Mutating a minibinder against the C-terminal domain of Klebsiella TolA

The starting design is a 92-residue minibinder modelled with its first strand paired to a strand of its target, the C-terminal domain of the Klebsiella cell envelope integrity protein TolA. All structures and binding effects described here come from computation, not experiment.

Target sequence: SDQSPQANVSRYLTQVQRAIFAKIDQPASWQGQKCSVRLTLQRDGTVHNPAVESGDPALCAAVMSALNEAKIPPAPDEKTYQTSSHVVLDFR

Starting design: MLREGFMRVILRFRKDDAREFIERIEEVVEDDPDFDPDDFDDFEIEDIVFDFFDPDEDTVEVRVRFPSGDINPLLERIFDIYREIIEERRAA

Structure prediction before any mutation:
């Protein structure tokens, strides 16, 4: 591969965000609303300790439900996992 | 309409390590140091935002916010710097 291990953090977290976004119904209906959730990603893609940090309560409830349903891929390598395990995902 | 937006990675440092992190980032951006490593002021470089939080007197939490999507070479270097500092600390 011509990609460095560090390149995988942004790619991986984009995959994570998109996997969660795919489980939010009717994204057009959330005009002007925001939600930020803090979570810990495990090496295998399991989400630990998800918590709303800020945002619209109804949108955040939808995001937390989407976290339960999302099929989050495992981190591609140990370095990506160690760098990207503690994250805040922003939906707006 | 909900969109993809930004993601934030949470990096936790002892304060001396966070100063080193800032100093190495200053070297990467060359001749425009808009920040003082002793102040831990928030700053932005090329759509990458660094927010500093003091969870206690000896540590600082750096939240690195960046656009979702493809690889940003500056972001790759920032995460390299983080990993180098953490590895140096373990070797000491």
């Amino acid at each position: 591969s011509d990609q460095s291990p560090q390149a995988n953090v942004s790619r991986y977290l984009t995959q994570v965000q998109r996997a969660i976004f795919a489980k939010i119904d009717q994204p057009a209906s959330w005009q002007g609303q925001k939600c930020s959730v803090r979570l810990t990603l495990q090496r295998d893609g399991t989400v630990h300790n998800p918590a709303v940090e800020s945002g619209d309560p109804a949108l955040c409830a939808a995001v937390m439900s989407a976290l339960n349903e999302a099929k989050i891929p495992p981190a591609p390598d140990e370095k990506t996992y160690q760098t990207s395990s503690h994250v805040v995902l922003d939906f707006r | 309409m909900l969109r993809e937006g930004f993601m934030r990675v949470i990096l936790r440092f002892r304060k001396d390590d966070a100063r080193e992190f800032i100093e190495r980032i200053e070297e990467v951006v060359e001749d425009d140091p808009d920040f003082d490593p002793d102040d831990f002021d928030d700053f932005e470089i090329e759509d990458i935002v660094f927010d500093f939080f003091d969870p206690d007197e000896d540590t600082v939490e750096v939240r690195v916010r960046f656009p979702s999507g493809d690889i940003n070479p500056l972001l790759e270097r920032i995460f390299d710097i983080y990993r180098e500092i953490i590895e140096e600390r373990r070797a000491a």

Binder Arg3, Arg8 and Ile10 form backbone hydrogen bonds with target Arg92, Val88 and His86, respectively. At one end of this strand pair, binder Leu2 rests in a largely hydrophobic patch, while the binder's second helix lies against target Val9 and Thr83. Each trial mutates the template, meaning the best binder so far.

Trial 1 combines V9Y and D80Y. Binder Val9 only grazes target Leu13 and its neighbours, and binder Asp80 hydrogen-bonds to target Gln6. Predicted binding is far weaker. Tyr9 packs on target Val9 and Leu13, but Tyr80 finds no stable partner, and binder Arg83 loses its hydrogen bond to target Thr83. Crowding or the lost polar contacts could be responsible.

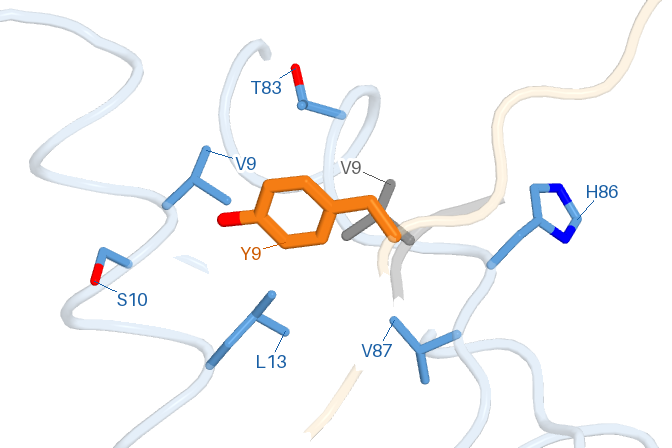
V9Y near target Val9, Leu13 and Thr83, with the old side chain gray, the new one orange and target residues blue. The close-ups each come from a single predicted structure, whose polar contacts are dashed; only those that persist from model to model count as bonds in the text.

Trial 2 pairs E4N with R8F, replacing residues that form salt bridges with target Arg18 and Asp90, respectively. The pair is predicted to destabilize the complex. Asn4 touches target Gln17, and Phe8 keeps the backbone bond and packing at target Val88. Both salt bridges disappear and the binder's N-terminus loosens, so no single cause stands out.

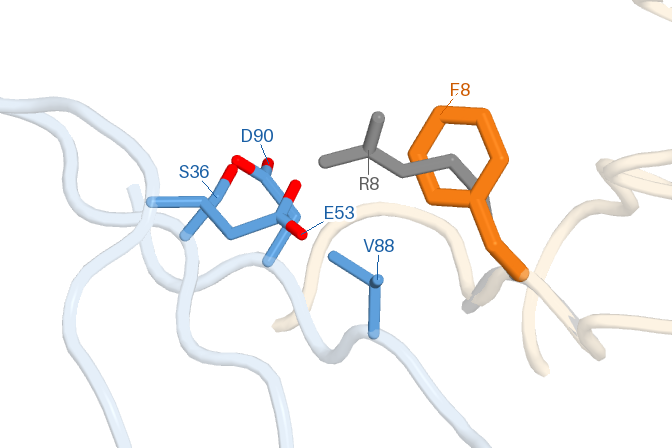
R8F with target Ser36, Glu53, Val88 and Asp90.

Trial 3 introduces M1N and L2N. Binder Met1 touches target Ala28, and Leu2 nestles among target Phe21, Ile24, Pro27, Trp30 and Leu59. Predicted binding is essentially unchanged. Both asparagines make only glancing contact, which suggests that this patch contributes less than its snug fit implies.

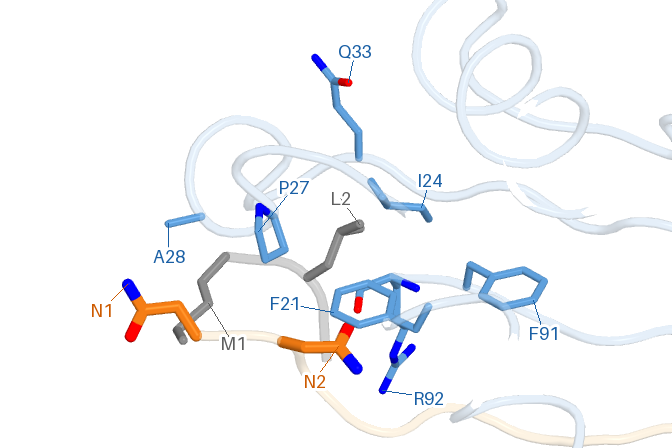
M1N and L2N with target Phe21, Ile24, Pro27 and Ala28.

In trial 4, L2Y alone replaces the leucine in that patch. The design is predicted to bind about as well as the template. Tyr2 leaves the patch and brushes target Gln31, while binder Met7 gains contacts with target Val16 and Gln17, perhaps compensating.

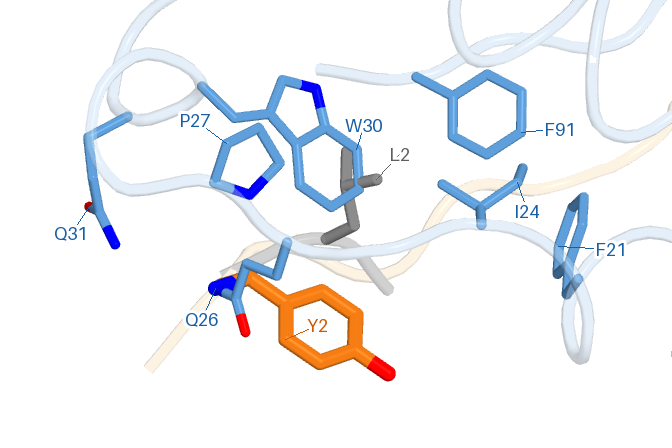
L2Y with target Phe21, Pro27, Trp30 and Gln31.

Trial 5 makes I71M, at a loop residue that scarcely reaches target Arg11. The modelled interface holds level. Met71 packs on target Ala7, and binder Arg8 gains a salt bridge to target Glu53 as binder Glu61 loses its own to target Arg38. These exchanges appear to balance.

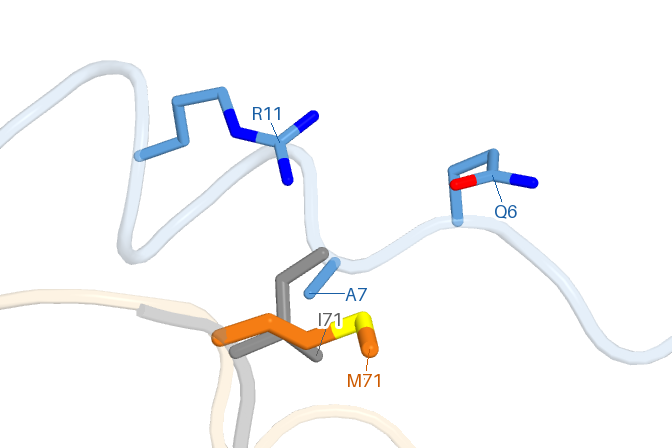
I71M with target Gln6, Ala7 and Arg11.

Trial 6 tests E76Y, where the helical glutamate lies against target Gln6 and Ala7. There is little change in predicted binding. Tyr76 touches the same two residues, so the charge seems dispensable and the ring seems to add little.

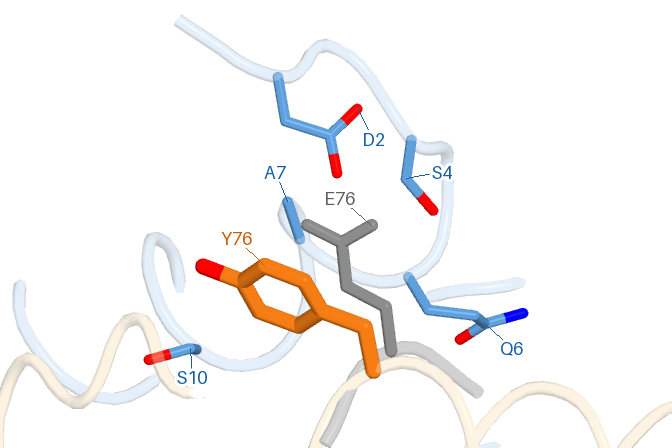
E76Y with target Gln6, Ala7 and Ser10.

Trial 7 joins L2V, at the hydrophobic patch, with V9F, at the valine that skims target Leu13. The modelled interface deteriorates. Val2 has no lasting contact, Phe9 packs on target Leu13, and binder Arg3 loses its backbone bond to target Arg92. Since other replacements of Leu2 are tolerated, suspicion falls on an aromatic ring at position 9, as in trial 1, though neither trial isolates it.

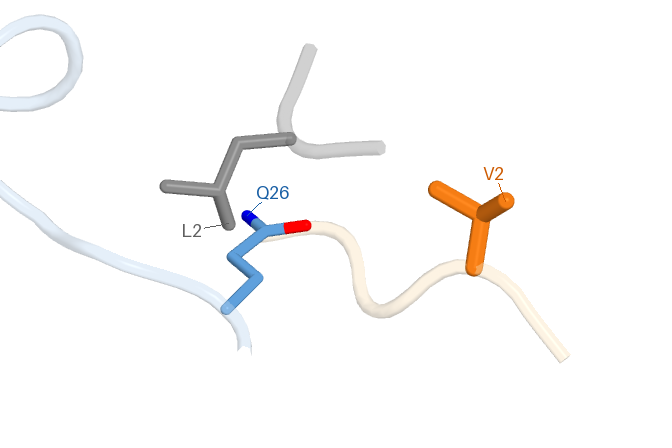
L2V near target Gln26, with the old binder superimposed on the new pose.

Trial 8 applies I71E to the isoleucine at the fringe of target Arg11. The design is predicted to bind worse. Glu71 does form a salt bridge with that arginine, and the contacts leave the decline unexplained.

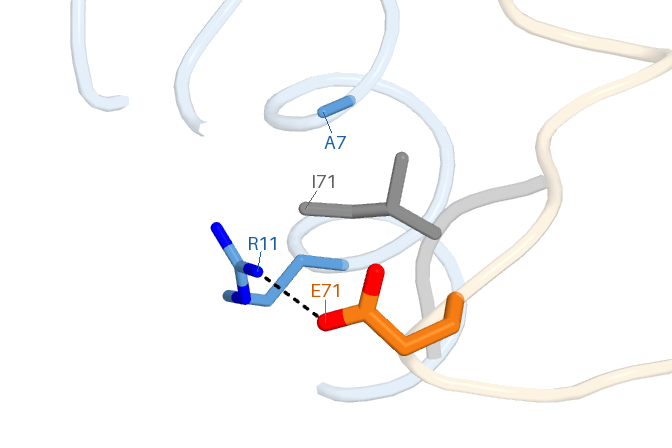
I71E with target Ala7 and Arg11.

Trial 9 combines R63E and R83K. Binder Arg63 pairs with target Glu53 but lies near the like-charged target Arg38; binder Arg83 touches target Gln6 and Lys79 and hydrogen-bonds to target Thr83. Predicted binding stays about the same. Glu63 now faces the negative charge of target Glu53, and Lys83 bonds to target Gln82. One repulsion has apparently been traded for another, with binder Arg8 taking over the salt bridge.

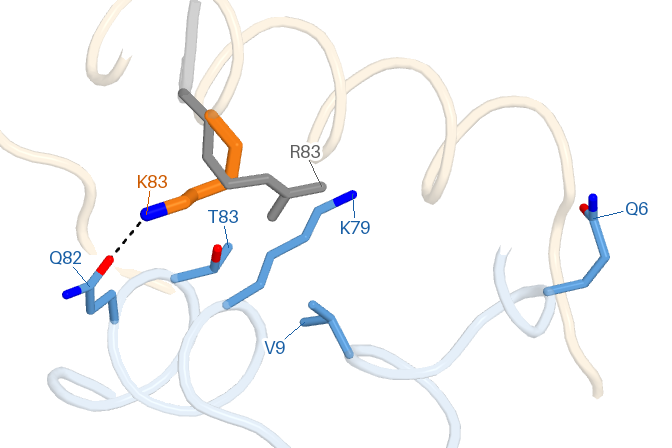
R83K with target Lys79, Gln82 and Thr83.

In trial 10, E61S replaces the salt-bridge partner of target Arg38. The mutation is predicted to destabilize the complex. Ser61 makes no steady contact, and the binder's N-terminus loses some of its hold. The bridge alone is an incomplete explanation, since it also vanishes in trials 5 and 9 without net cost.

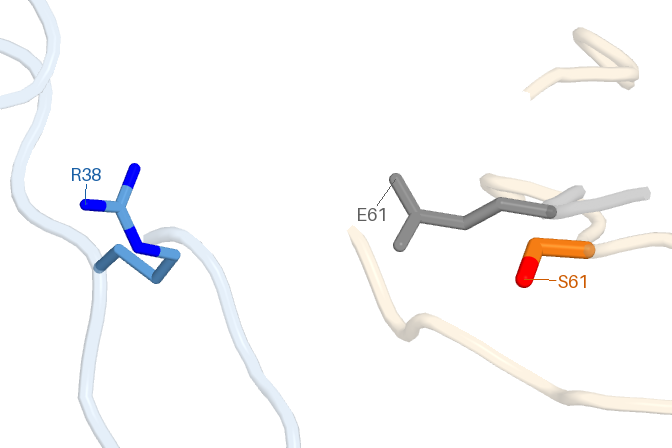
E61S with target Arg38.

Trial 11 brings together E4D and I10V. Binder Glu4 pairs with target Arg18, and Ile10 covers target Arg38, His86 and Val88. Predicted binding is weaker. Asp4 loses the salt bridge, and Val10 keeps only its packing and backbone bond at target His86. Both side chains are shorter, and either may lack the necessary reach.

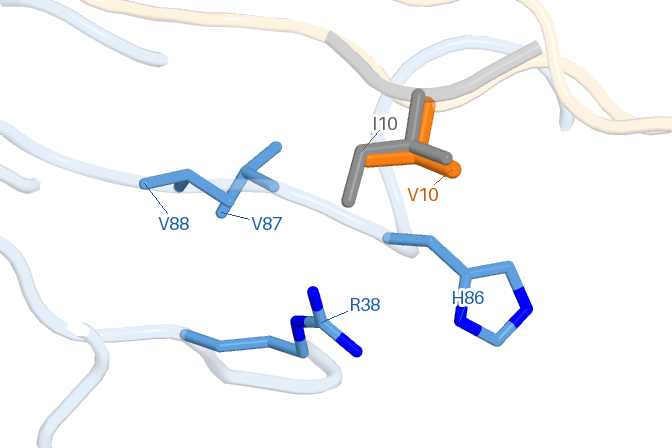
I10V with target Arg38, His86 and Val88.

Trial 12 makes F66M, replacing a ring that rests on target Ser10. The modelled interface neither improves nor deteriorates appreciably. Met66 reaches target Ser10 and Leu13, while binder Gly69 loses its bond to target Thr14. A flexible hydrophobic chain seems an adequate substitute.

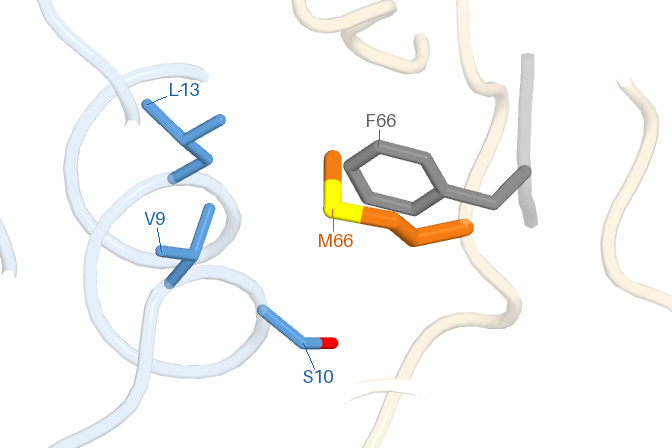
F66M with target Val9, Ser10 and Leu13.

Trial 13 introduces R8Y, where the arginine packs on target Val88 and pairs with target Asp90. The design is predicted to bind much like the template. Tyr8 retains only the backbone bond to target Val88, suggesting that strand pairing matters more here than the salt bridge.

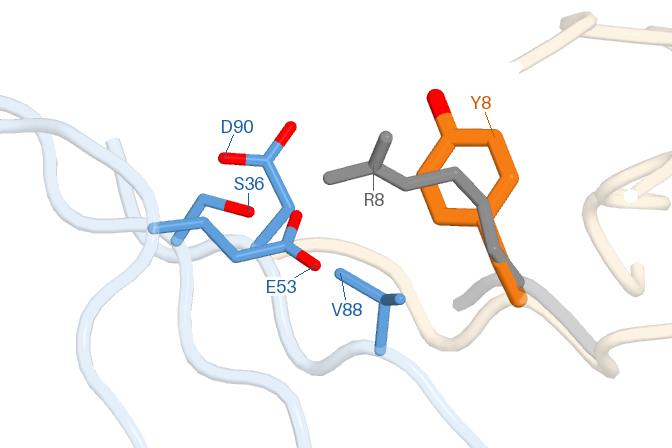
R8Y with target Glu53, Val88 and Asp90.

In trial 14, F79R replaces the phenylalanine lying on target Val9 and Thr83. The modelled interface deteriorates sharply. Arg79 hardly contacts the threonine, binder Phe66 leaves target Ser10, and binder Arg83 loses its hydrogen bond. A charged side chain probably cannot supply the nonpolar packing that seats this helix.

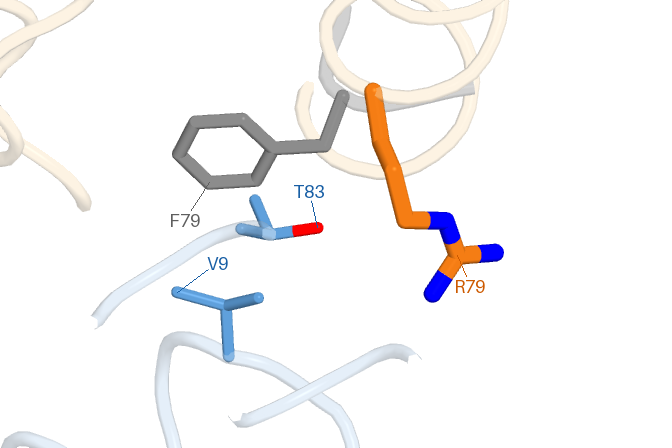
F79R with target Val9 and Thr83.

Trial 15 tests F6P, at a first-strand residue with only marginal contact to target Gln17 and Asp90. The mutation is predicted to stabilize the complex, and this design becomes the template. Pro6 packs on target Asp90 and Arg92, and both it and binder Gly5 form backbone bonds with that aspartate. Proline restricts the backbone and may favor a shape suited to pairing, apparently outweighing the lost salt bridges to target Arg18 and Arg38.

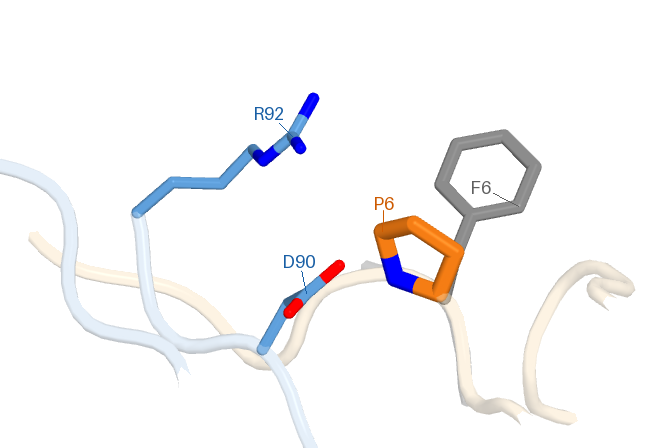
F6P with target Asp90 and Arg92.

Trial 16 adds R3L, changing a residue whose backbone bonds to target Arg92. The design is predicted to bind far worse. Leu3 packs on target Phe21, Pro27, Phe91 and Arg92, but the backbone bond is gone and binder Leu2 leaves target Ile24 and Pro27. The new leucine may compete for the patch and distort the end of the strand, although the size of the loss is hard to explain.

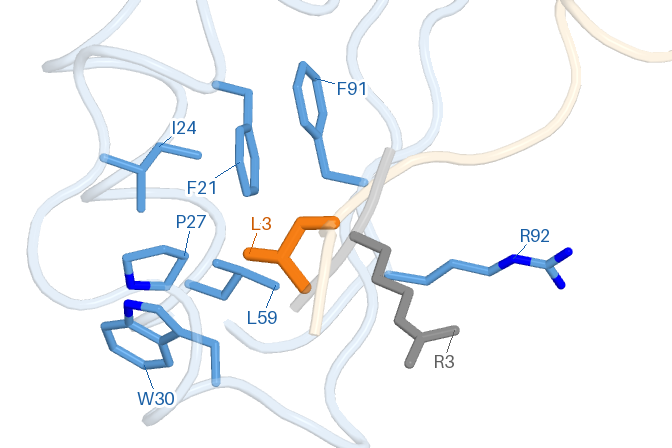
R3L with target Phe21, Pro27, Phe91 and Arg92.

Trial 17 combines M7I and I71E. Binder Met7 touches target Leu13, Thr14, Gln17 and Leu89, while Ile71 only skirts target Ala7 and Arg11. Predicted binding is stronger, and both mutations join F6P in the template. Ile7 packs on just the two leucines, and Glu71 pairs with target Arg11. Isoleucine's preference for strands may help, especially as I71E alone fares worse in trial 8. That trial lacks Pro6, however, so neither mutation can take sole credit.

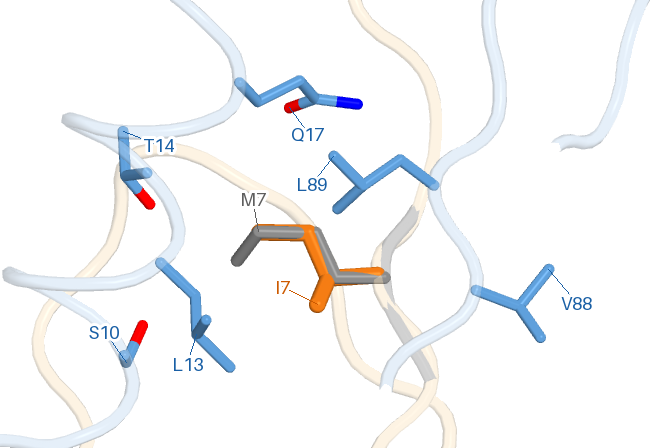
M7I with target Leu13, Thr14, Gln17 and Leu89.

Trial 18 pairs P6K with I10Q. Binder Pro6 packs on target Asp90 and Arg92, and Ile10 on target Arg38 and His86. The modelled interface deteriorates. Lys6 and Gln10 each keep their backbone bond but lose the packing, and binder Gly5 releases target Gln17. Strand pairing alone seems insufficient, though the two effects cannot be separated.

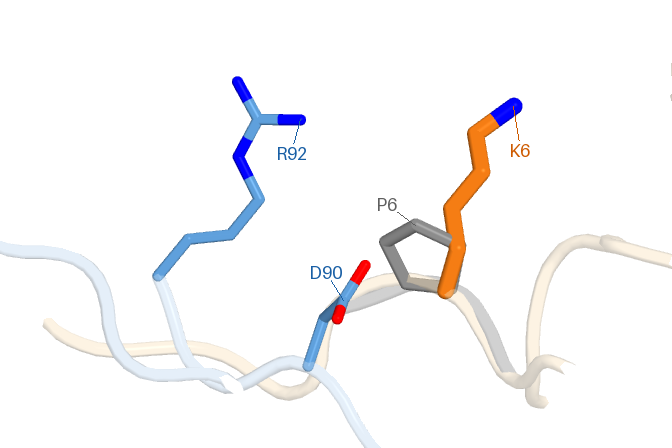
P6K with target Asp90 and Arg92.

Trial 19 introduces E4L and I10L. In this template, Glu4 lies on target Gln17 and Phe21, and Ile10 on target Arg38 and His86. Predicted binding is about equal, so the template is retained. Leu4 keeps the same partners, and Leu10 packs on target His86, Val87 and Val88. Side chains of similar size appear to preserve enough packing.

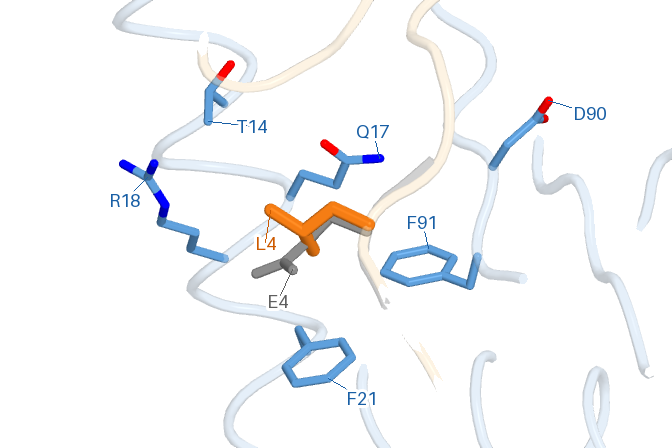
E4L with target Gln17, Arg18 and Phe21.

The best design overall is that of trial 17, which carries F6P, M7I and I71E. It is predicted to bind far better than the starting design, with a confidently modelled interface.

Final design: MLREGPIRVILRFRKDDAREFIERIEEVVEDDPDFDPDDFDDFEIEDIVFDFFDPDEDTVEVRVRFPSGDENPLLERIFDIYREIIEERRAA

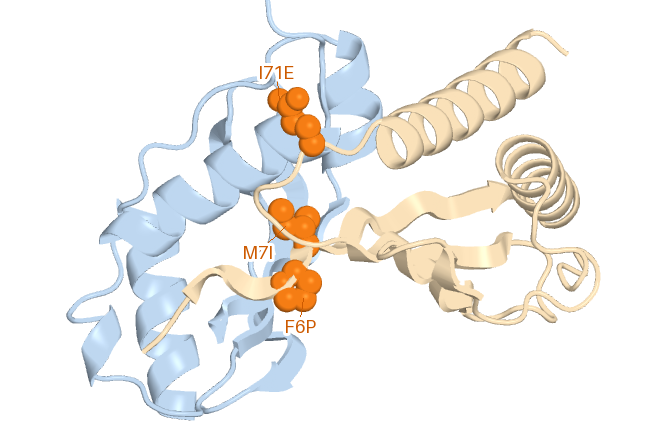
The final complex, with the target pale blue, the binder pale orange and side chains that differ from the start shown as orange spheres.

The predictions favor a binder whose first strand pairs with the target from His86 to Arg92. Along that strand they favor proline at position 6, isoleucine at 7 against target Leu13 and Leu89, and isoleucine or leucine at 10 over target His86. On the helix, they favor phenylalanine at 79 against target Val9 and Thr83. Binder positions 2, 8, 66 and 76 tolerate some substitution, and salt bridges are an unreliable guide: Glu71 appears in an improved design only alongside Pro6 and Ile7. The changes to avoid are arginine at 79, leucine at 3 and serine at 61 and, less certainly because they are tested only in pairs, aromatic rings at 9, tyrosine at 80 and shorter or more polar side chains at 4 and 10.